Engineer: The target is a DNA-binding ferritin-like protein (Dps family) from Actinomycetes.

Target sequence: MSALIEKVVGDIGEKKRWQQYRARVRELPPGHRTAVEALERYLLRRGAITEGGVLVDLHEELVGTFEQAASRGTPIGEVVGADPVRFAEVLLGGYAAGEWIAGERQRLVAAFAAAQAQDGAAS

Starting minibinder: SKEDKKLERELLISALKSAKAYVMATYYAVLFYSDDPKVIKSYGKLEKKIVKKLDKLIKELEKQ

Here is the predicted structure of the unmutated complex.
Amino acid sequence: MSALIEKVVGDIGEKKRWQQYRARVRELPPGHRTAVEALERYLLRRGAITEGGVLVDLHEELVGTFEQAASRGTPIGEVVGADPVRFAEVLLGGYAAGEWIAGERQRLVAAFAAAQAQDGAAS
Amino acid sequence: SKEDKKLERELLISALKSAKAYVMATYYAVLFYSDDPKVIKSYGKLEKKIVKKLDKLIKELEKQ
């Protein structure tokens, strides 16, 4: 009983934080706003985050990054670099991205460390 | 073979976990974008049902 009430209260608070985030996005210059909206679409569909508070935290960092860029006159291309998908994945990595796949990510990293050692030994 | 069956089971578990995460994530897309409480509640019930079924399948596969 109380667990259900706590979930509903938590969801309401998260929705309010999300609405505040969207208001911040709307205040961005047009190009920055378009970039954030495109990243938001990707991140929501990426499916890596299963807690609403964490998802809002991620998006608050996202919009904050672009607010700072806008205030400094930083072009969008400098903010995201050449690969906006990689930018999104790096950002996501700080927020529990890949909890179901984290073991496989670490296995890949370890495999490449081993392969690079083998390659260096052969040269 | 026995090794093939183990790999198949592990990949299926991974697929089910991915589907579960995606279903849970889409609940928040509905929550954040919809202003209709009936839509939010209806989707929340569906999400809970699907997650429960996926959890049951994952647990069954992990026992093998």
């Amino acid at each position: 009983m109380s667990a259900l009430i706590e979930k509903v209260v938590g969801d309401i608070g998260e929705k309010k934080r999300w609405q505040q985030y969207r208001a911040r996005v709307r205040e961005l210059p047009p190009g920055h706003r378009t970039a954030v909206e495109a990243l938001e679409r990707y991140l929501l569909r990426r499916g890596a985050i299963t807690e609403g508070g964490v998802l809002v935290d991620l998006h608050e960092e996202l919009v904050g990054t672009f607010e700072q860029a806008a205030s400094r006159g930083t072009p969008i291309g400098e903010v995201v670099g050449a690969d906006p998908v990689r930018f999104a994945e790096v950002l996501l990595g700080g927020y529990a991205a890949g909890e179901w796949i984290a073991g496989e990510r670490q296995r890949l990293v370890a495999a490449f460390a081993a392969a690079q050692a083998q390659d260096g030994a052969a040269s | 073979s026995k090794e093939d069956k183990k790999l198949e089971r592990e990949l299926l578990i991974s697929a089910l976990k991915s589907a579960k995460a995606y279903v849970m994530a889409t609940y928040y897309a509905v929550l954040f974008y919809s202003d209709d409480p009936k839509v939010i509640k209806s989707y929340g019930k569906l999400e809970k049902k699907i997650v429960k079924k996926l959890d049951k399948l994952i647990k069954e596969l992990e026992k093998q």

Analyst: All structures and outcomes here are computed predictions, not measurements.

Engineer: What happens with valine 39 to leucine, in the binder's second helix?

Analyst: It ranks better and becomes the reference, the design to beat. The start has no reliable placement on the target. Leu39 makes no consistent target contact, so any benefit is probably indirect, perhaps through the binder's own packing.

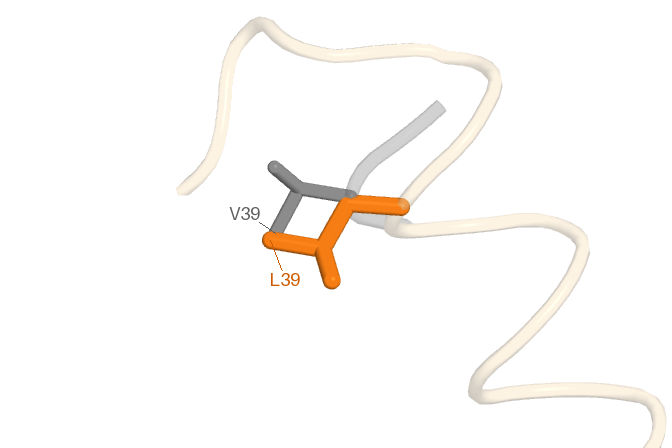
Valine 39 to leucine, with no target residue near enough to draw; close-ups show old side chains gray, new ones orange and target residues blue. The close-ups each come from a single predicted structure, whose polar contacts are dashed; the discussion ignores those that don't recur across predictions.

Engineer: Next come tyrosine 28 to leucine, in the first helix, and lysine 48 to isoleucine, in the second.

Analyst: Predicted binding is stronger, and both carry forward. Tyr28 lies against the target's Glu51 and Gly52; Leu28 also reaches Thr50 and Leu55. Lys48 only grazes the target's Leu4 and Lys7, whereas Ile48 rests on both. A compact nonpolar fit at 28 and removal of a like charge near Lys7 could each contribute.

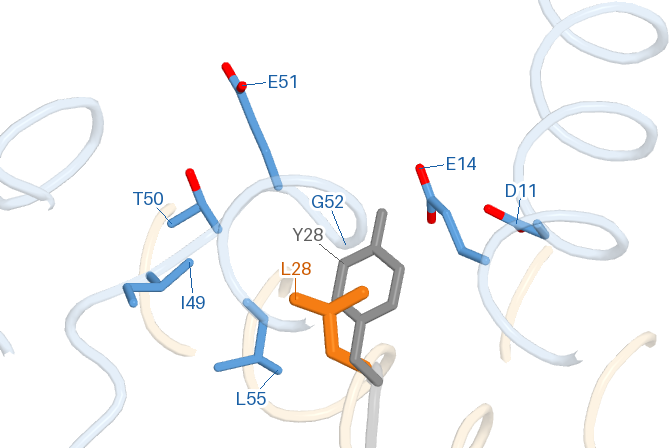
Tyrosine 28 to leucine, beside the target's Thr50, Glu51, Gly52 and Leu55.

Engineer: And alanine 25 to methionine, in the first helix?

Analyst: Predicted binding is essentially unchanged, so the reference stays. Ala25 brushes the target's loop at Gly47 and Ile49. The longer methionine settles against Gly47, which apparently adds little.

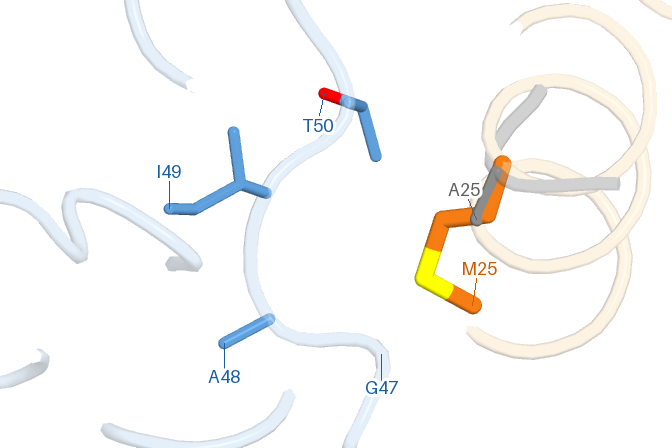
Alanine 25 to methionine, by the target's loop from Gly47 to Thr50.

Engineer: What about serine 14 to histidine, tyrosine 27 to asparagine, leucine 31 to asparagine and glutamate 47 to alanine?

Analyst: That step ranks worse. His14 trades serine's hydrogen bond to the target's Glu104 for contact with Trp100. Tyr27 and Leu31 both lean on the target's Asp11, with Tyr27 hydrogen bonding to it; the asparagines instead bond to the backbone of Val8 and Val9. Ala47 cannot keep the salt bridge to the target's Lys7. The whole binder shifts, and no single replacement can be blamed.

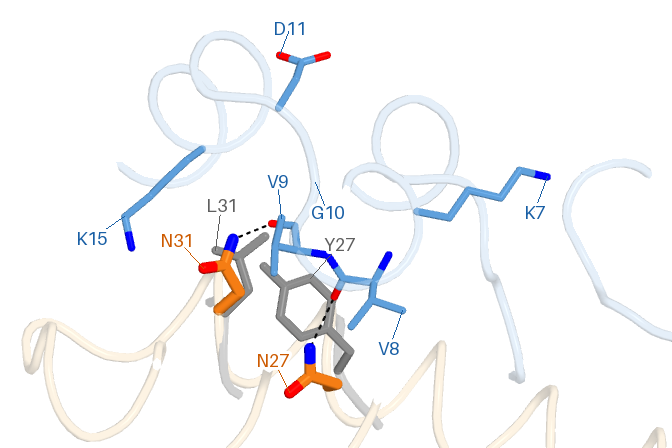
Leucine 31 to asparagine and tyrosine 27 to asparagine, near the target's Val8, Val9, Asp11 and Lys15.

Engineer: How does serine 34 to tryptophan fare, in the loop between the helices?

Analyst: It ranks far worse. Ser34 hydrogen bonds through its backbone to the target's Lys15, and with tryptophan the binder has no dependable placement. The bulky ring may not fit this turn.

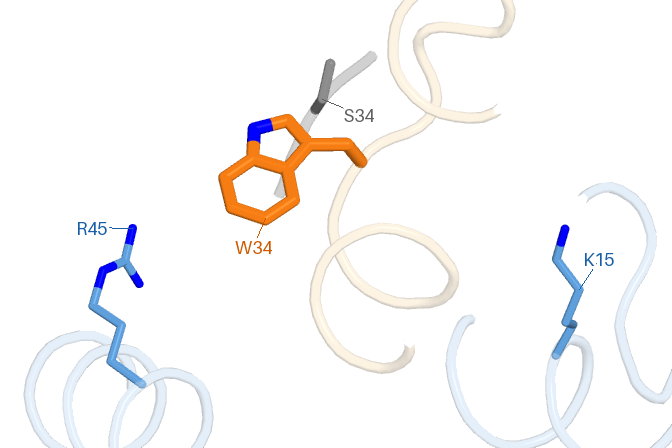
Serine 34 to tryptophan, with the target's Lys15 and Arg45.

Engineer: Now take methionine 24 to lysine, alanine 25 to methionine, glycine 44 to methionine and lysine 63 to alanine.

Analyst: Predicted binding is improved, making this the reference. Lys24 keeps methionine's contact with the target's Thr50 and adds a salt bridge to Glu51. Met44 covers the target's Lys7 and Val8, where glycine hardly reaches Lys7. Met25 again meets the target's Gly47, while position 63 has no lasting contact either way. Positions 24 and 44 are plausible contributors, though neither is isolated. The gain comes despite Ser14 losing its bond to the target's Glu104.

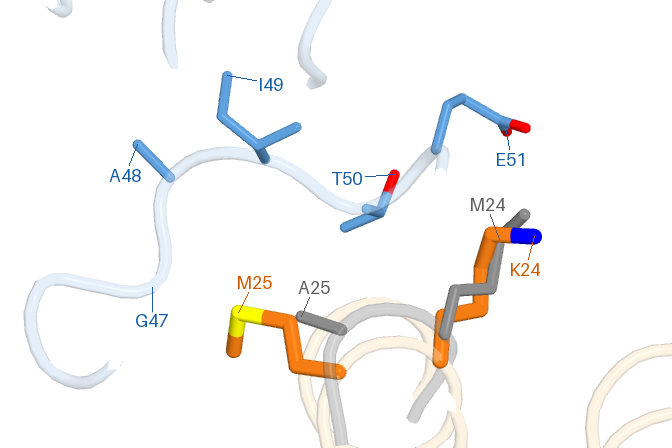
Alanine 25 to methionine and methionine 24 to lysine, along the target's Gly47 to Glu51.

Engineer: What do leucine 31 to phenylalanine and methionine 44 to tyrosine do?

Analyst: Together they are expected to hurt. Phe31 keeps leucine's contacts with the target's Asp11 and Lys15, while Tyr44 exchanges the target's Val8 for Leu4. The salt bridges from Lys24 and Glu47 both disappear, suggesting that the added bulk disturbs the fit nearby.

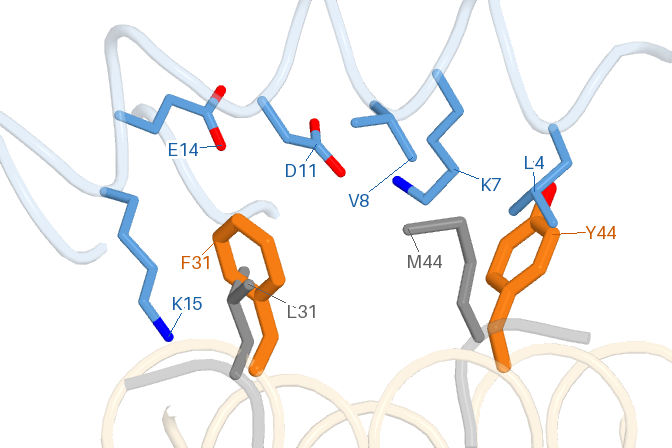
Leucine 31 to phenylalanine and methionine 44 to tyrosine, facing the target's Leu4, Lys7, Val8, Asp11 and Lys15.

Engineer: And isoleucine 40 to tyrosine, in the second helix?

Analyst: This is computed to be favorable, and Tyr40 joins the reference. Isoleucine contacts the target's Lys15; tyrosine spans both Lys15 and Ile12, probably burying more nonpolar surface. Elsewhere, Ser14 takes over from Ser18 against the target's Trp100.

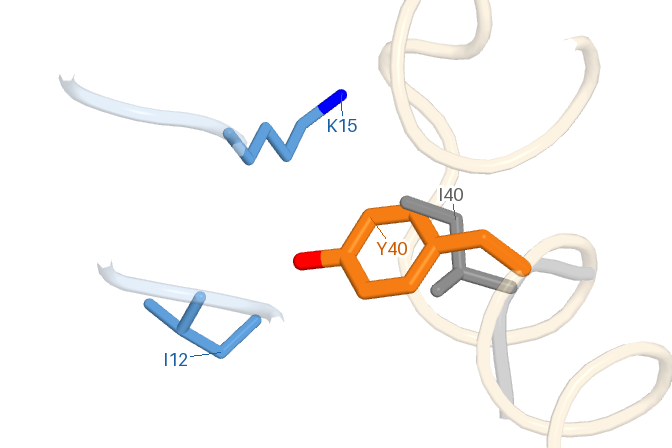
Isoleucine 40 to tyrosine, next to the target's Ile12 and Lys15.

Engineer: What comes of lysine 17 to glutamate, in the first helix?

Analyst: Predicted binding is weaker. Lys17 lies against the target's Trp100, while glutamate scarcely reaches it. Lysine's long chain and positive charge plausibly suit an aromatic ring better. Leu28 and Met44 also lose contact with the target's Glu51 and Lys7, respectively.

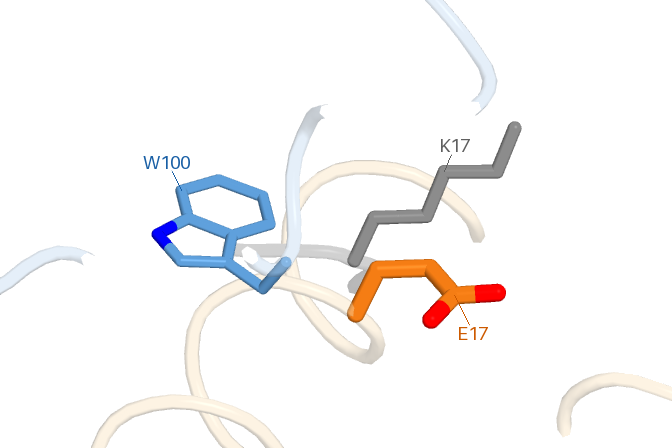
Lysine 17 to glutamate, near the target's Trp100.

Engineer: And its neighbor, serine 18 to alanine?

Analyst: It ranks worse. Ala18 sits more firmly on the target's Trp100 than serine does, and Ala21 joins it, but Ser14 and Lys17 come off the ring. That exchange seems to cost more than it gains.

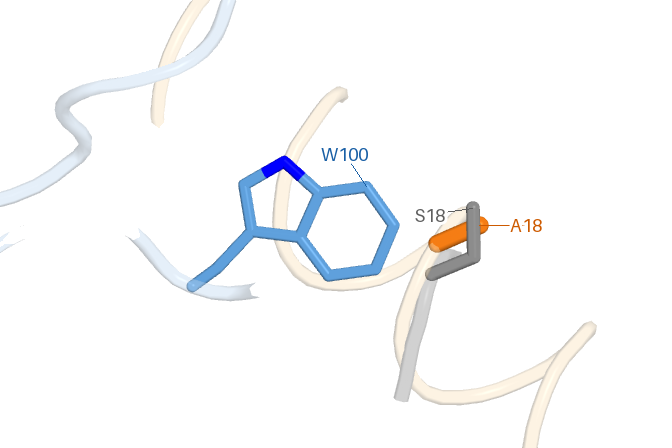
Serine 18 to alanine, near the target's Trp100.

Engineer: How about lysine 24 to methionine, restoring the starting residue?

Analyst: Predicted binding is sharply reduced. Lys24 rests on the target's Thr50 and pairs with Glu51; with methionine, no convincing complex emerges. This suggests that the charge pair matters here, although earlier references dock with Met24, so its importance probably depends on the surrounding residues.

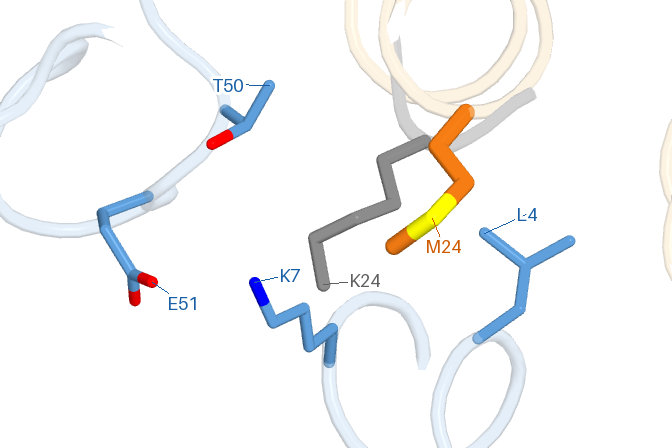
Lysine 24 to methionine, with the target's Leu4, Lys7, Thr50 and Glu51.

Engineer: Next are leucine 31 to glutamine and methionine 44 to valine.

Analyst: The pair is computed to be strongly unfavorable. Gln31 gains hydrogen bonds to the target's Glu14 and the backbone of Asp11. But the shorter Val44 touches the target's Leu4 and Lys7, giving up methionine's reach to Val8 and Asp11, and Tyr40 leaves Ile12 and Lys15 for Asp11. The new polar bonds apparently cannot repay the lost packing.

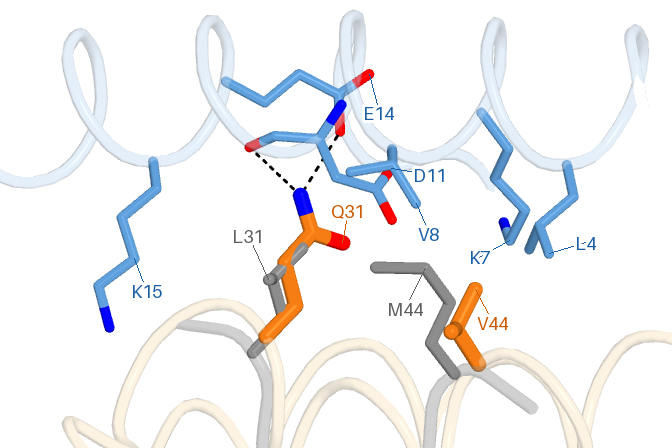
Leucine 31 to glutamine and methionine 44 to valine, opposite the target's Lys7, Val8, Asp11, Glu14 and Lys15.

Engineer: What if lysine 17 to glutamate and serine 18 to alanine are combined?

Analyst: Predicted binding is weaker than for the reference. Both new side chains merely skim the target's Trp100, and Ser14 loses it too. Ala21 gains contact with the ring, as with either replacement alone, without rescuing the design.

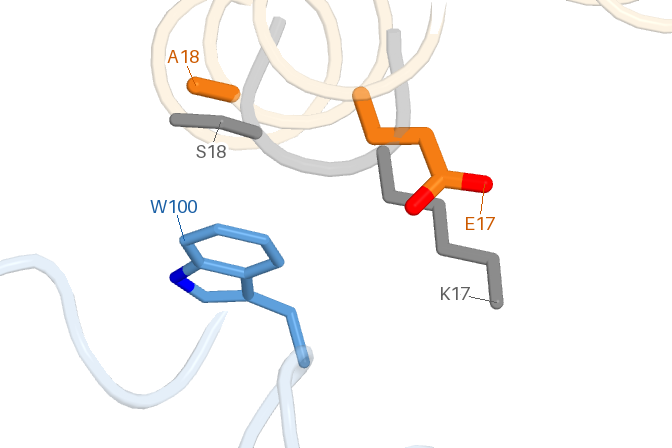
Lysine 17 to glutamate and serine 18 to alanine, by the target's Trp100.

Engineer: And alanine 29 to threonine, in the first helix?

Analyst: That is expected to hurt. Neither residue holds a target contact, and Ser14's loss of the target's Trp100 offers little explanation. Threonine's branched side chain may suit the helix less well.

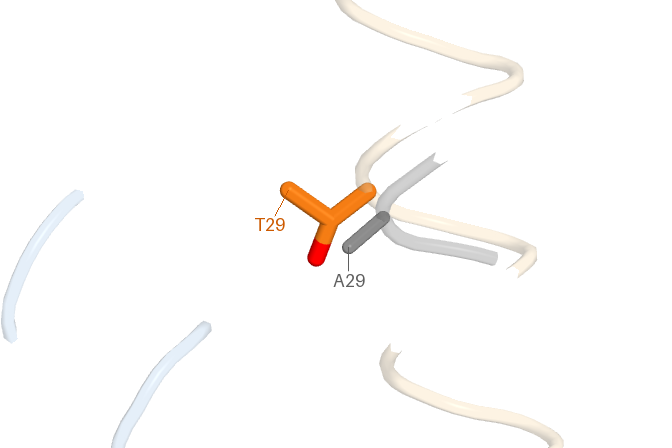
Alanine 29 to threonine, with no target residue within drawing range.

Engineer: Consider leucine 28 to histidine, leucine 31 to valine, phenylalanine 32 to methionine and tyrosine 33 to glutamate.

Analyst: This step ranks far worse, leaving no trustworthy docked arrangement. In the reference, Phe32 nestles among the target's Glu14, Lys15, Trp18, Gly52, Leu55 and Val56. Tyr33 rests on the target's Trp18 and Leu44 and hydrogen bonds to Glu40, which a glutamate might repel. With both leucines changed too, much of the nonpolar center is altered at once, so individual effects are unclear.

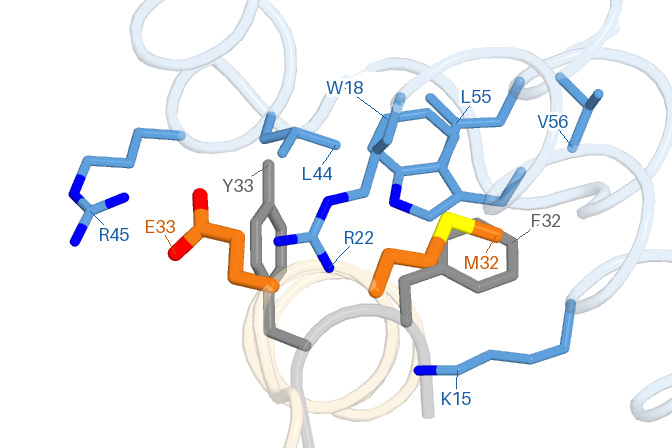
Phenylalanine 32 to methionine and tyrosine 33 to glutamate, with the target's Lys15, Trp18, Leu44, Leu55 and Val56.

Engineer: What about phenylalanine 32 to histidine alone?

Analyst: Predicted binding is much weaker. His32 stays against the target's Glu14 and Trp18 and forms hydrogen bonds with them, but loses Lys15, Gly52, Leu55 and Val56. A smaller, polar ring seems unable to fill this largely hydrophobic pocket.

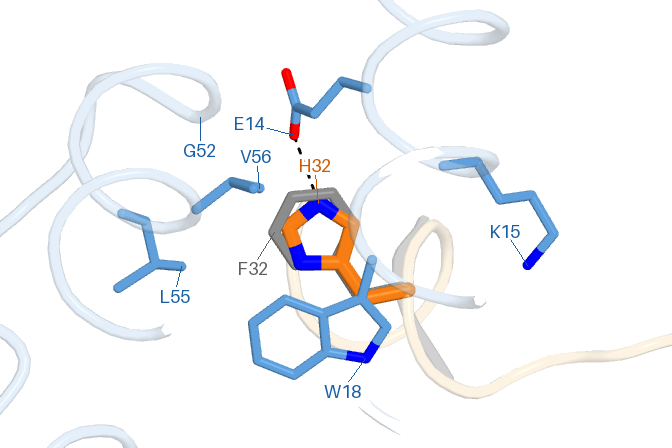
Phenylalanine 32 to histidine, among the target's Glu14, Trp18, Gly52, Leu55 and Val56.

Engineer: And alanine 21 to valine, in the first helix?

Analyst: It is computed to be unfavorable. Ala21 lightly touches the target's Thr50 and Trp100, while valine presses on Ala48 and Thr50. Ser14 and Lys17 lose the target's Trp100, and Lys24 loses its salt bridge, as though the extra bulk props the helix away.

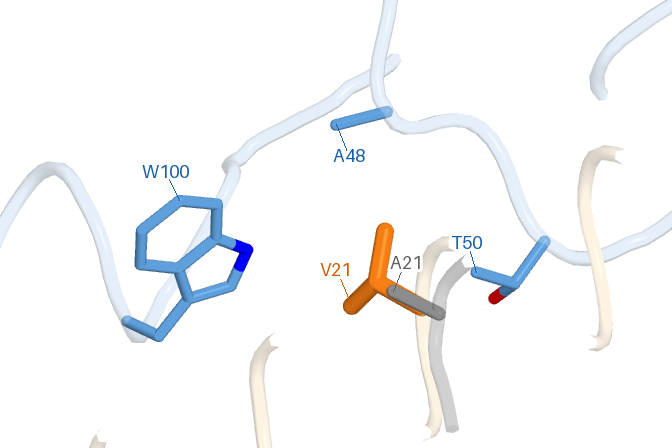
Alanine 21 to valine, near the target's Ala48, Thr50 and Trp100.

Engineer: Which design comes out best overall?

Analyst: The reference that gains Tyr40, which also carries the replacements Lys24, Met25, Leu28, Leu39, Met44, Ile48 and Ala63. It ranks far better than the start, with a confidently predicted interface.

Final sequence: SKEDKKLERELLISALKSAKAYVKMTYLAVLFYSDDPKLYKSYMKLEIKIVKKLDKLIKELEAQ

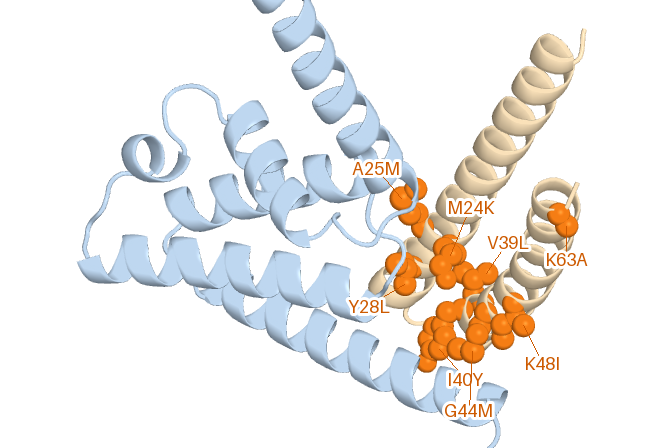
The final complex, with the target pale blue, the binder pale orange and side chains that differ from the start as orange spheres.

Engineer: So what does this target want from a binder?

Analyst: The predictions favor a nonpolar center on the first helix, with Phe32 in the pocket lined by the target's Trp18, Leu55 and Val56. Leu28, Leu31 and Tyr33 flank it, though none is tested alone. On the second helix, they favor Tyr40 over the target's Ile12 and Lys15 and, less certainly, flexible Met44 over Lys7 and Val8, with Ile48 nearby.

Around that center, they favor Lys24 pairing with the target's Glu51 and Lys17 lying on Trp100. The best model also keeps Glu47 paired with the target's Lys7 and Tyr27 bonded to Asp11.

They disfavor added bulk at binder positions 21, 29 and 34, glutamate at 17, alanine at 18, and trading central packing for hydrogen bonds. In these models, a new contact often fails to help when established ones are lost with it.